Nanobody variants against a Kazachstania YCII-related protein

The starting design was a 120-residue nanobody (VHH) that lay across a mostly helical face of its target, a YCII-related domain-containing protein from Kazachstania. All structures and binding effects described here came from computation, not measurement.

Target: MTEWCVVVMDKPGAERKKYGSLHVTGIKPIIKAGILLSGGQINDESNPPKAVGSHLQIRADTKQDVVEMLQNDPFSRYGVWDIDNAIIYRLDCVYRERLDLTL

Starting nanobody: EVQLVESGGGLVQAGGSLRLSCAASGFTVSGNLMYWYRQAPGKEREWVAAIFSEDTTFYADSVKGRFTISRDNSKNTVYLQMNSLKPEDTAVYYCNVFLLTEDVPPREYWGQGTQVTVSS

Residues are numbered sequentially along each chain, not by an antibody scheme. The nanobody's CDR3 rested on the target's Leu22, Thr25, Gly26, Pro29 and Tyr78. CDR1 met target Pro29 and Asn72, while CDR2 covered Ile30, Ile35, Ala60, Glu68, Met69 and Asn72. From the framework, Tyr37 and Trp47 reached target Lys32, Ala33 and Ile35, and Lys64 formed a salt bridge with target Asp61. Each variant was made from, and compared with, the best design so far, called the incumbent.

In the Leu33Tyr and Tyr59Ala variant, predicted recognition of the target was poorer than in the starting design. Leu33 in CDR1 had rested against target Asn72, and Tyr59 in CDR2 had only grazed target Met1. The variant could not be placed reliably, so crowding by the larger ring at 33 was only a guess.

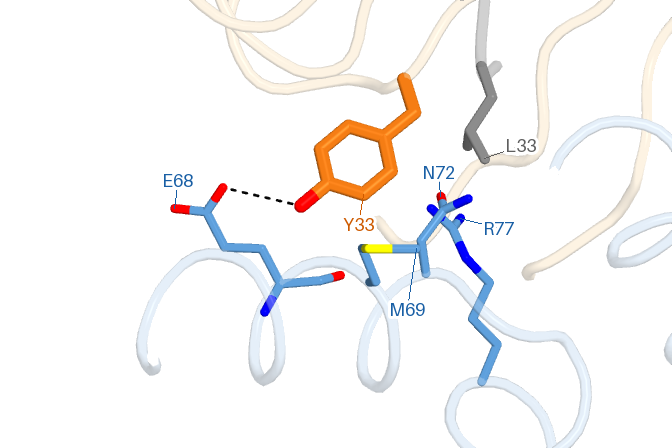
Leu33Tyr near target Glu68, Met69, Asn72 and Arg77, with the old side chain gray, the new one orange and target residues blue. Dashes in these pictures mark polar contacts in a single prediction; the discussion ignores those that don't recur across predictions.

Phe58Leu weakened predicted binding. The CDR2 ring had lain against target Ile35 and Ala60, and with leucine no dependable complex emerged. Keeping this position hydrophobic was evidently not enough.

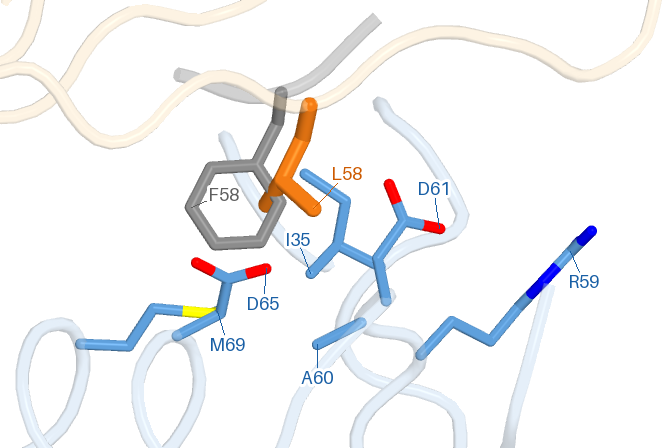
Phe58Leu beside target Ile35, Arg59, Ala60, Asp65 and Met69.

With Phe52Tyr and Thr56His, both in CDR2, computed binding was diminished and the pose became uncertain. Phe52 had sat among target Ile30, Met69 and Asn72, and Thr56 had hydrogen-bonded to target Glu68. A hydroxyl in that largely nonpolar patch or a bulky imidazole at 56 could have been responsible.

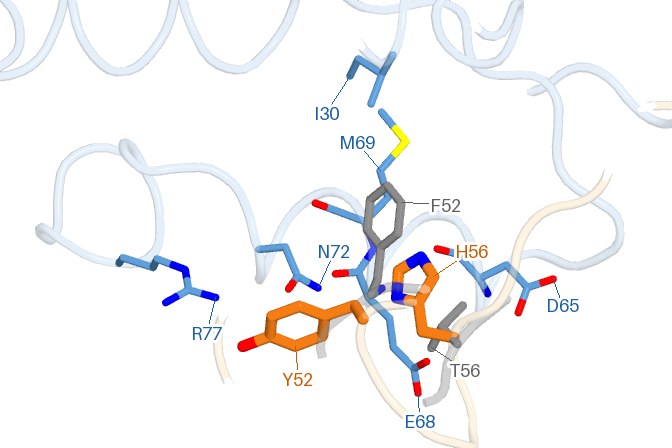
Phe52Tyr and Thr56His laid onto the earlier pose, with target Ile30, Asp65, Glu68, Met69, Asn72 and Arg77.

Phe52Tyr with Phe98His was expected to lower affinity. Phe98 in CDR3 had covered target Thr25 and Pro29, so both changes made a contacting ring more polar, and the model found no settled arrangement. Tyr52 had now featured in both losing pairs with an aromatic change at 52, though never alone.

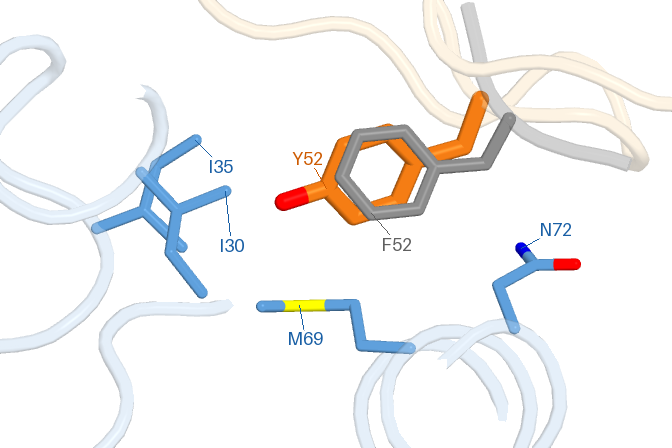
Phe52Tyr among target Ile30, Ile35, Met69 and Asn72.

Ser53Thr with Phe58Lys appeared detrimental to predicted binding, leaving no trustworthy pose. Ser53 in CDR2 had hydrogen-bonded to target Asn72, and a methyl branch might have disturbed that geometry. Alternatively, a charged lysine may have been ill suited to the surface of target Ile35 and Ala60.

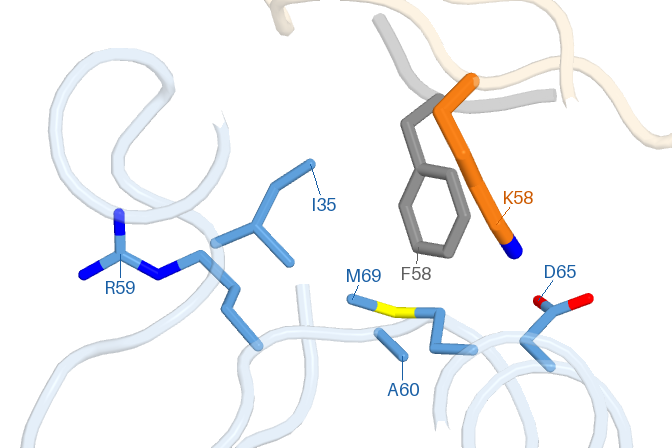
Phe58Lys near target Ile35, Arg59, Ala60, Asp65 and Met69.

In the Tyr35Phe and Phe98Trp variant, predicted recognition improved, and it became the incumbent. Phe35 in CDR1 kept the contact with target Pro29 while shedding a hydroxyl. Trp98 still covered target Thr25 and Pro29 and also reached Lys28. Aromatic faces stack well on proline, and either the less polar ring or the broader one could have helped.

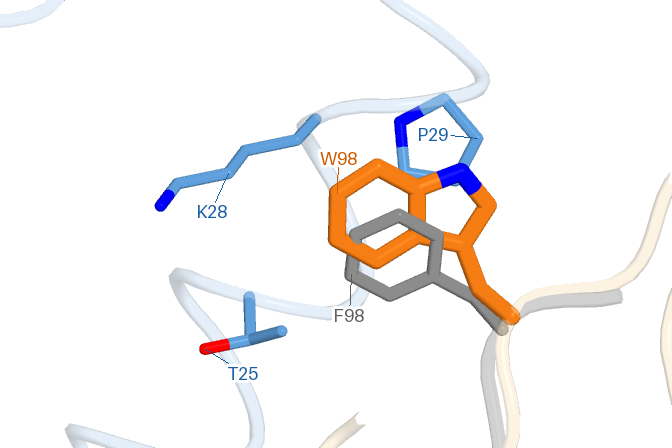
Phe98Trp against target Thr25, Lys28 and Pro29.

Ala50Asn with Glu102Gln greatly weakened predicted binding. In the incumbent, Ala50 in CDR2 had only brushed target Ile35, and Glu102 in CDR3 had lightly touched target Tyr19, Leu22 and Tyr78. The variant had no reliable placement, and such faint contacts did not explain so large a loss.

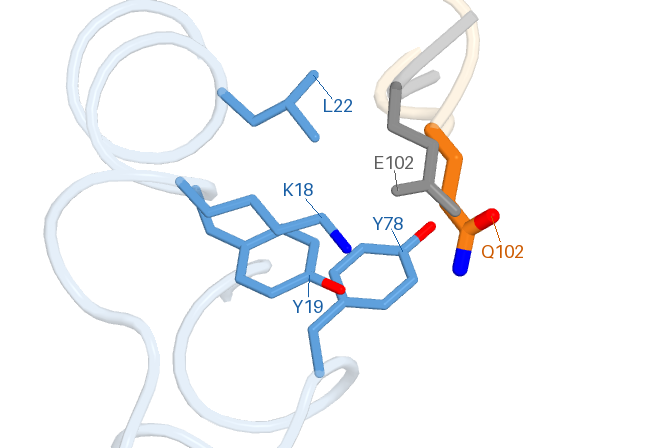
Glu102Gln near target Lys18, Tyr19, Leu22 and Tyr78.

With Thr56Val and Thr101Ser, computed binding was roughly preserved, and the incumbent stayed. Valine, similar in shape to threonine, still lay against target Asp65 and Glu68 but could not hydrogen-bond to Glu68. CDR3 position 101 remained at the edge of target Leu22. New contacts from Phe58 to target Met69 and Glu102 to target Tyr19 may have offset the missing bond.

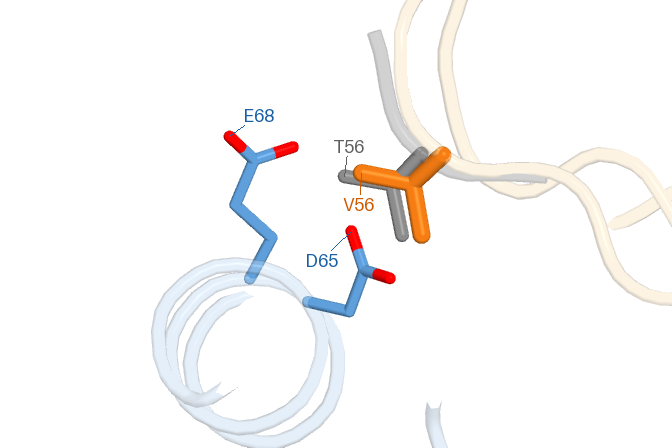
Thr56Val beside target Asp65 and Glu68.

Leu33Glu with Phe35Ile was expected to lower affinity sharply, and the model could not settle on a complex. The pair put a charge where leucine had met target Asn72 and removed the ring from target Pro29. Either could have undermined CDR1's fit.

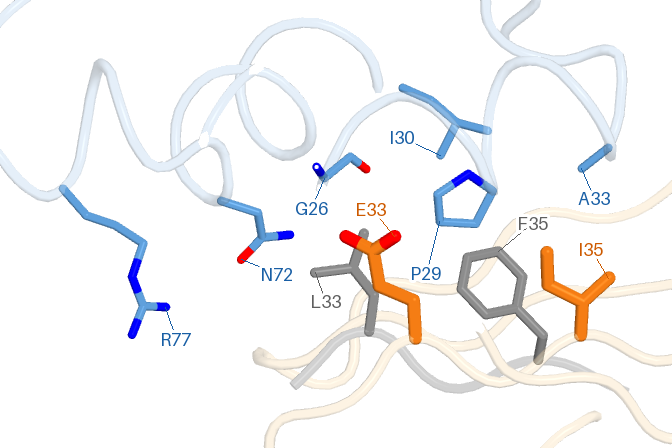
Leu33Glu and Phe35Ile with target Gly26, Pro29, Ile30, Ala33, Asn72 and Arg77.

Phe58Tyr with Pro106Tyr appeared highly detrimental in the prediction. One change added a hydroxyl near target Ile35 and Ala60. The other replaced a CDR3 proline that had touched target Thr25 and probably stiffened the loop. With the pose in doubt, their effects could not be separated.

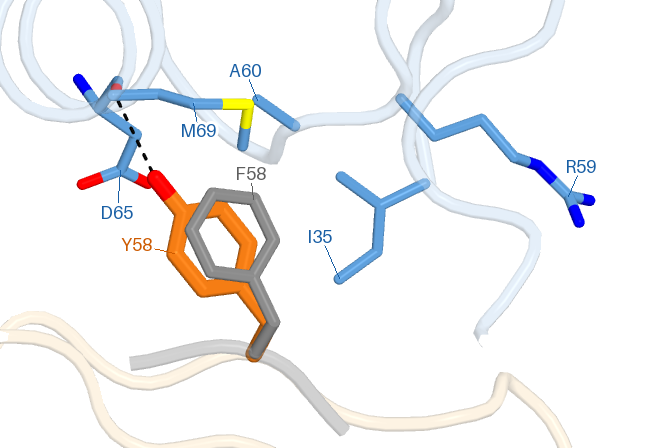
Phe58Tyr near target Ile35, Arg59, Ala60, Asp65 and Met69.

In the Glu102Gly variant, predicted recognition was poorer than in the incumbent, with no well-defined pose. Glutamate had made only glancing contact with target Tyr19, Leu22 and Tyr78, yet this change alone was costly. Its carboxylate may have suited the tyrosine hydroxyls, or glycine may have loosened the loop.

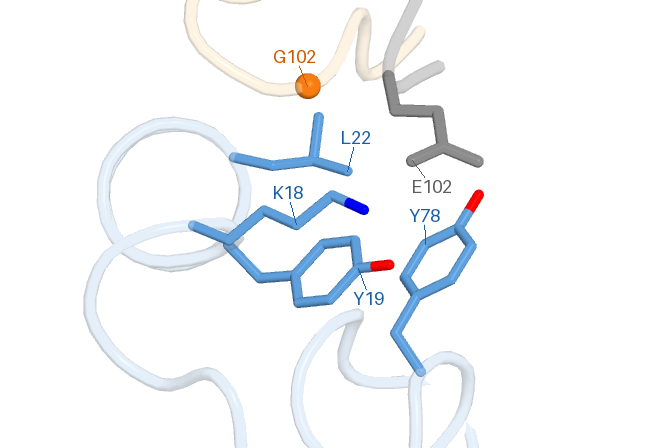
Glu102Gly laid onto the earlier pose, near target Lys18, Tyr19, Leu22 and Tyr78.

Leu100Met weakened predicted binding and left the docking unresolved. Leu100 in CDR3 had nestled against target Thr25, Gly26 and Pro74. Glycine leaves a hollow on a helix surface, which branched leucine plausibly filled better than the longer, more flexible methionine.

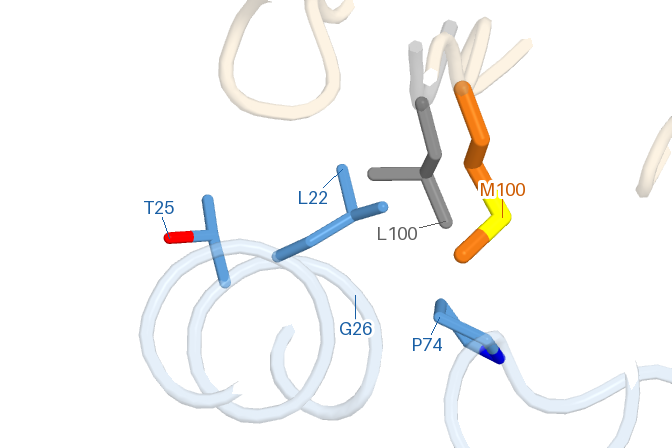
Leu100Met among target Leu22, Thr25, Gly26 and Pro74.

With Trp98Tyr, computed binding was about preserved, and tryptophan was kept. Tyrosine retained target Pro29 but gave up Thr25 and Lys28, and Phe52 lost its contact with target Ile30. This suggested that a ring on Pro29 mattered more than the indole's extra reach.

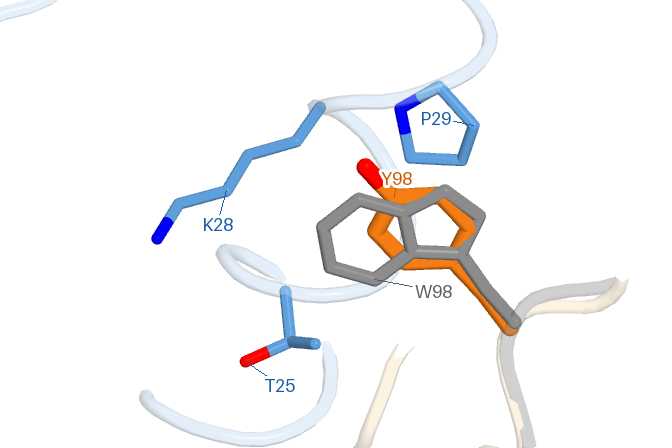
Trp98Tyr beside target Thr25, Lys28 and Pro29.

Ala50Met with Thr56Ile was expected to lower affinity and gave no credible pose. Isoleucine removed the hydrogen bond to target Glu68, but valine had done so in a tolerated pair. Added bulk was therefore a likelier cause, either at 56 or where the small Ala50 had approached target Ile35.

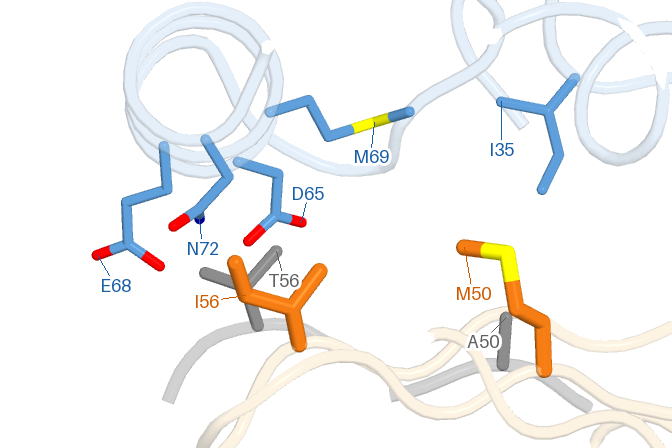
Thr56Ile and Ala50Met with target Ile35, Asp65, Glu68, Met69 and Asn72.

Phe58Ser appeared beneficial to predicted binding and was carried forward. Serine kept the contact with target Ile35 and gave up Ala60. Elsewhere in CDR2, Ser53 gained a backbone hydrogen bond to target Asn72, Glu54 met target Glu68, and Thr56 shifted its packing from Glu68 to target Met69. Since leucine, lysine and tyrosine had all appeared in losing variants, a small residue here may have let the loop settle more comfortably.

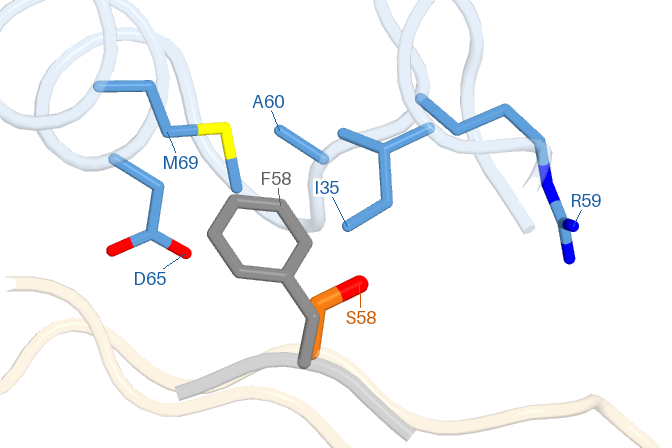
Phe58Ser near target Ile35, Arg59, Ala60, Asp65 and Met69.

In the Phe52Trp and Thr101Ser variant, predicted recognition was greatly improved, and it became the incumbent. Trp52 met the same target residues as phenylalanine had, Ile30, Ile35, Met69 and Asn72, presumably filling the patch more completely. Ser101 only skimmed target Leu22 and Tyr78. Thr56 gained a hydrogen bond to target Asp65 and regained its packing against Glu68, and Leu100 reached target Leu22. Ser53 lost its bonds to Asn72, and Glu54 left Glu68. Tryptophan was the likelier contributor, given Ser101's earlier place in a neutral pair, but it was never tested alone.

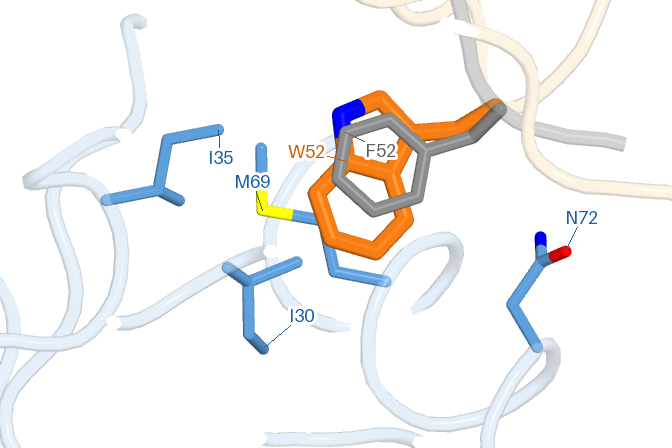
Phe52Trp among target Ile30, Ile35, Met69 and Asn72.

Val104Gly with Pro105Ser weakened predicted binding. Neither CDR3 position touched the target consistently, before or after, so the effect was probably indirect, through a floppier loop. The hydrogen bonds from Gly31 to target Arg77 and Thr56 to target Asp65 disappeared, as did Tyr37's contact with target Lys32. Phe35 reached target Ala33 and Ser53 regained its bonds to Asn72, without making up the loss.

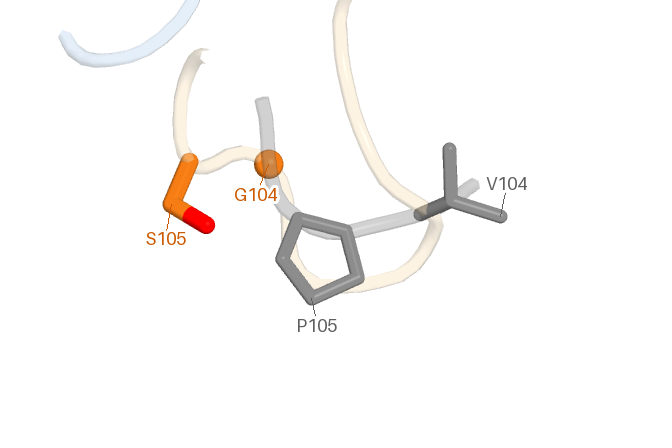
Val104Gly and Pro105Ser, with the old binder laid onto the new pose and no target residue close enough to draw.

With Phe35Tyr and Val104Gly, computed binding was severely diminished and no convincing complex formed. The first change returned a hydroxyl to the ring on target Pro29, where it may have been buried without a partner. The second had already been part of a losing pair, so either could have contributed.

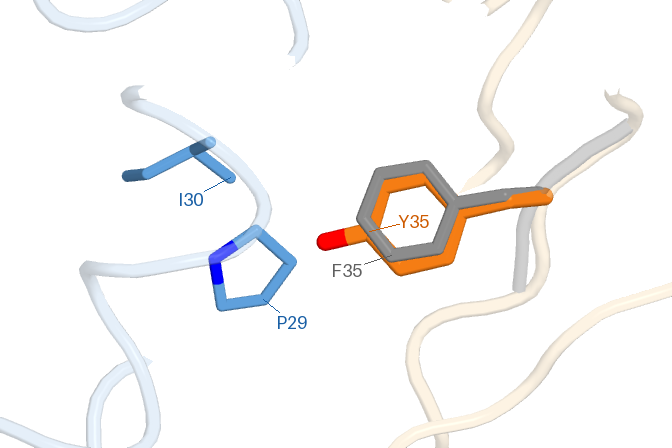
Phe35Tyr laid onto the earlier pose, beside target Pro29 and Ile30.

Phe35Tyr with Thr56Val was expected to lower affinity steeply, again without a dependable pose. The recurrence pointed toward the Tyr35 hydroxyl near target Pro29, although the starting design had accommodated it. Valine had been tolerated earlier, but it now removed a hydrogen bond to target Asp65 and could not be ruled out.

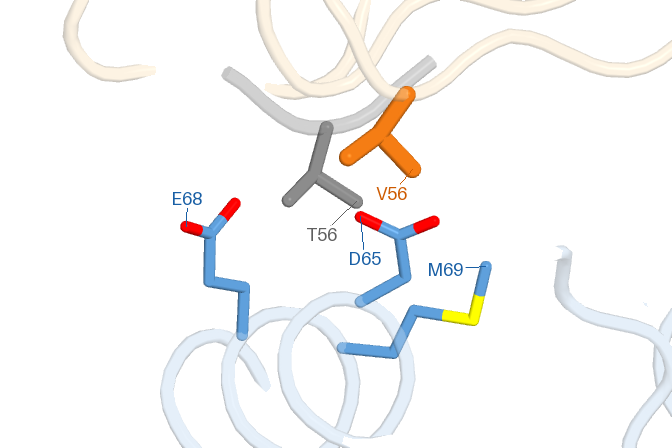
Thr56Val near target Asp65, Glu68 and Met69.

The best design overall carried Tyr35Phe, Phe52Trp, Phe58Ser, Phe98Trp and Thr101Ser. Its predicted binding was far better than the starting design's, and its interface was modelled with confidence.

Final nanobody: EVQLVESGGGLVQAGGSLRLSCAASGFTVSGNLMFWYRQAPGKEREWVAAIWSEDTTSYADSVKGRFTISRDNSKNTVYLQMNSLKPEDTAVYYCNVWLLSEDVPPREYWGQGTQVTVSS

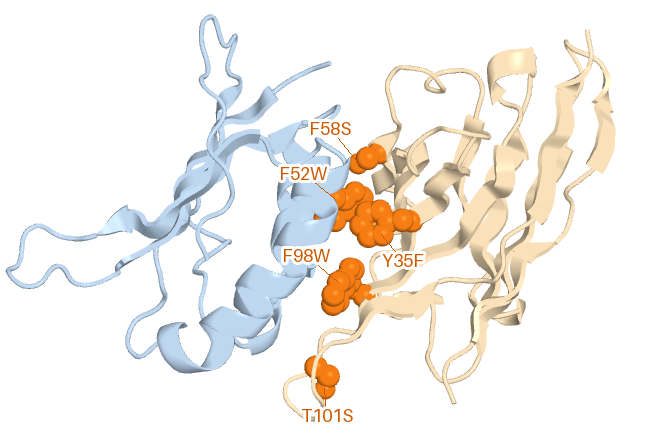
The final complex, with the target pale blue, the nanobody pale orange and side chains that differ from the start as orange spheres.

Overall, the predictions favored aromatic cover for the target's nonpolar helical surfaces. The best arrangement put tryptophan at nanobody position 52 against target Ile30, Ile35, Met69 and Asn72, and flanked target Pro29 with phenylalanine at 35 and tryptophan at 98, where tyrosine did about as well. Leucine suited 100, over target Gly26 and Pro74, and a small serine suited 58, beside target Ile35.

Polar contacts surrounded this core in the final model. Nanobody Thr56 hydrogen-bonded to target Asp65, Glu102 to target Tyr19 and Tyr78, and the Gly31 backbone to target Arg77. In the framework, Asp61 and Lys64 formed salt bridges with target Arg59 and Asp61 respectively, while Tyr37 and Trp47 covered target Lys32, Ala33 and Ile35.

Single changes argued against leucine at 58, methionine at 100 and glycine at 102. Less firmly, because the evidence came from pairs, the predictions disfavored tyrosine at 35 or 52, enlarging Ala50, replacing Leu33 and loosening CDR3 at positions 104 to 106.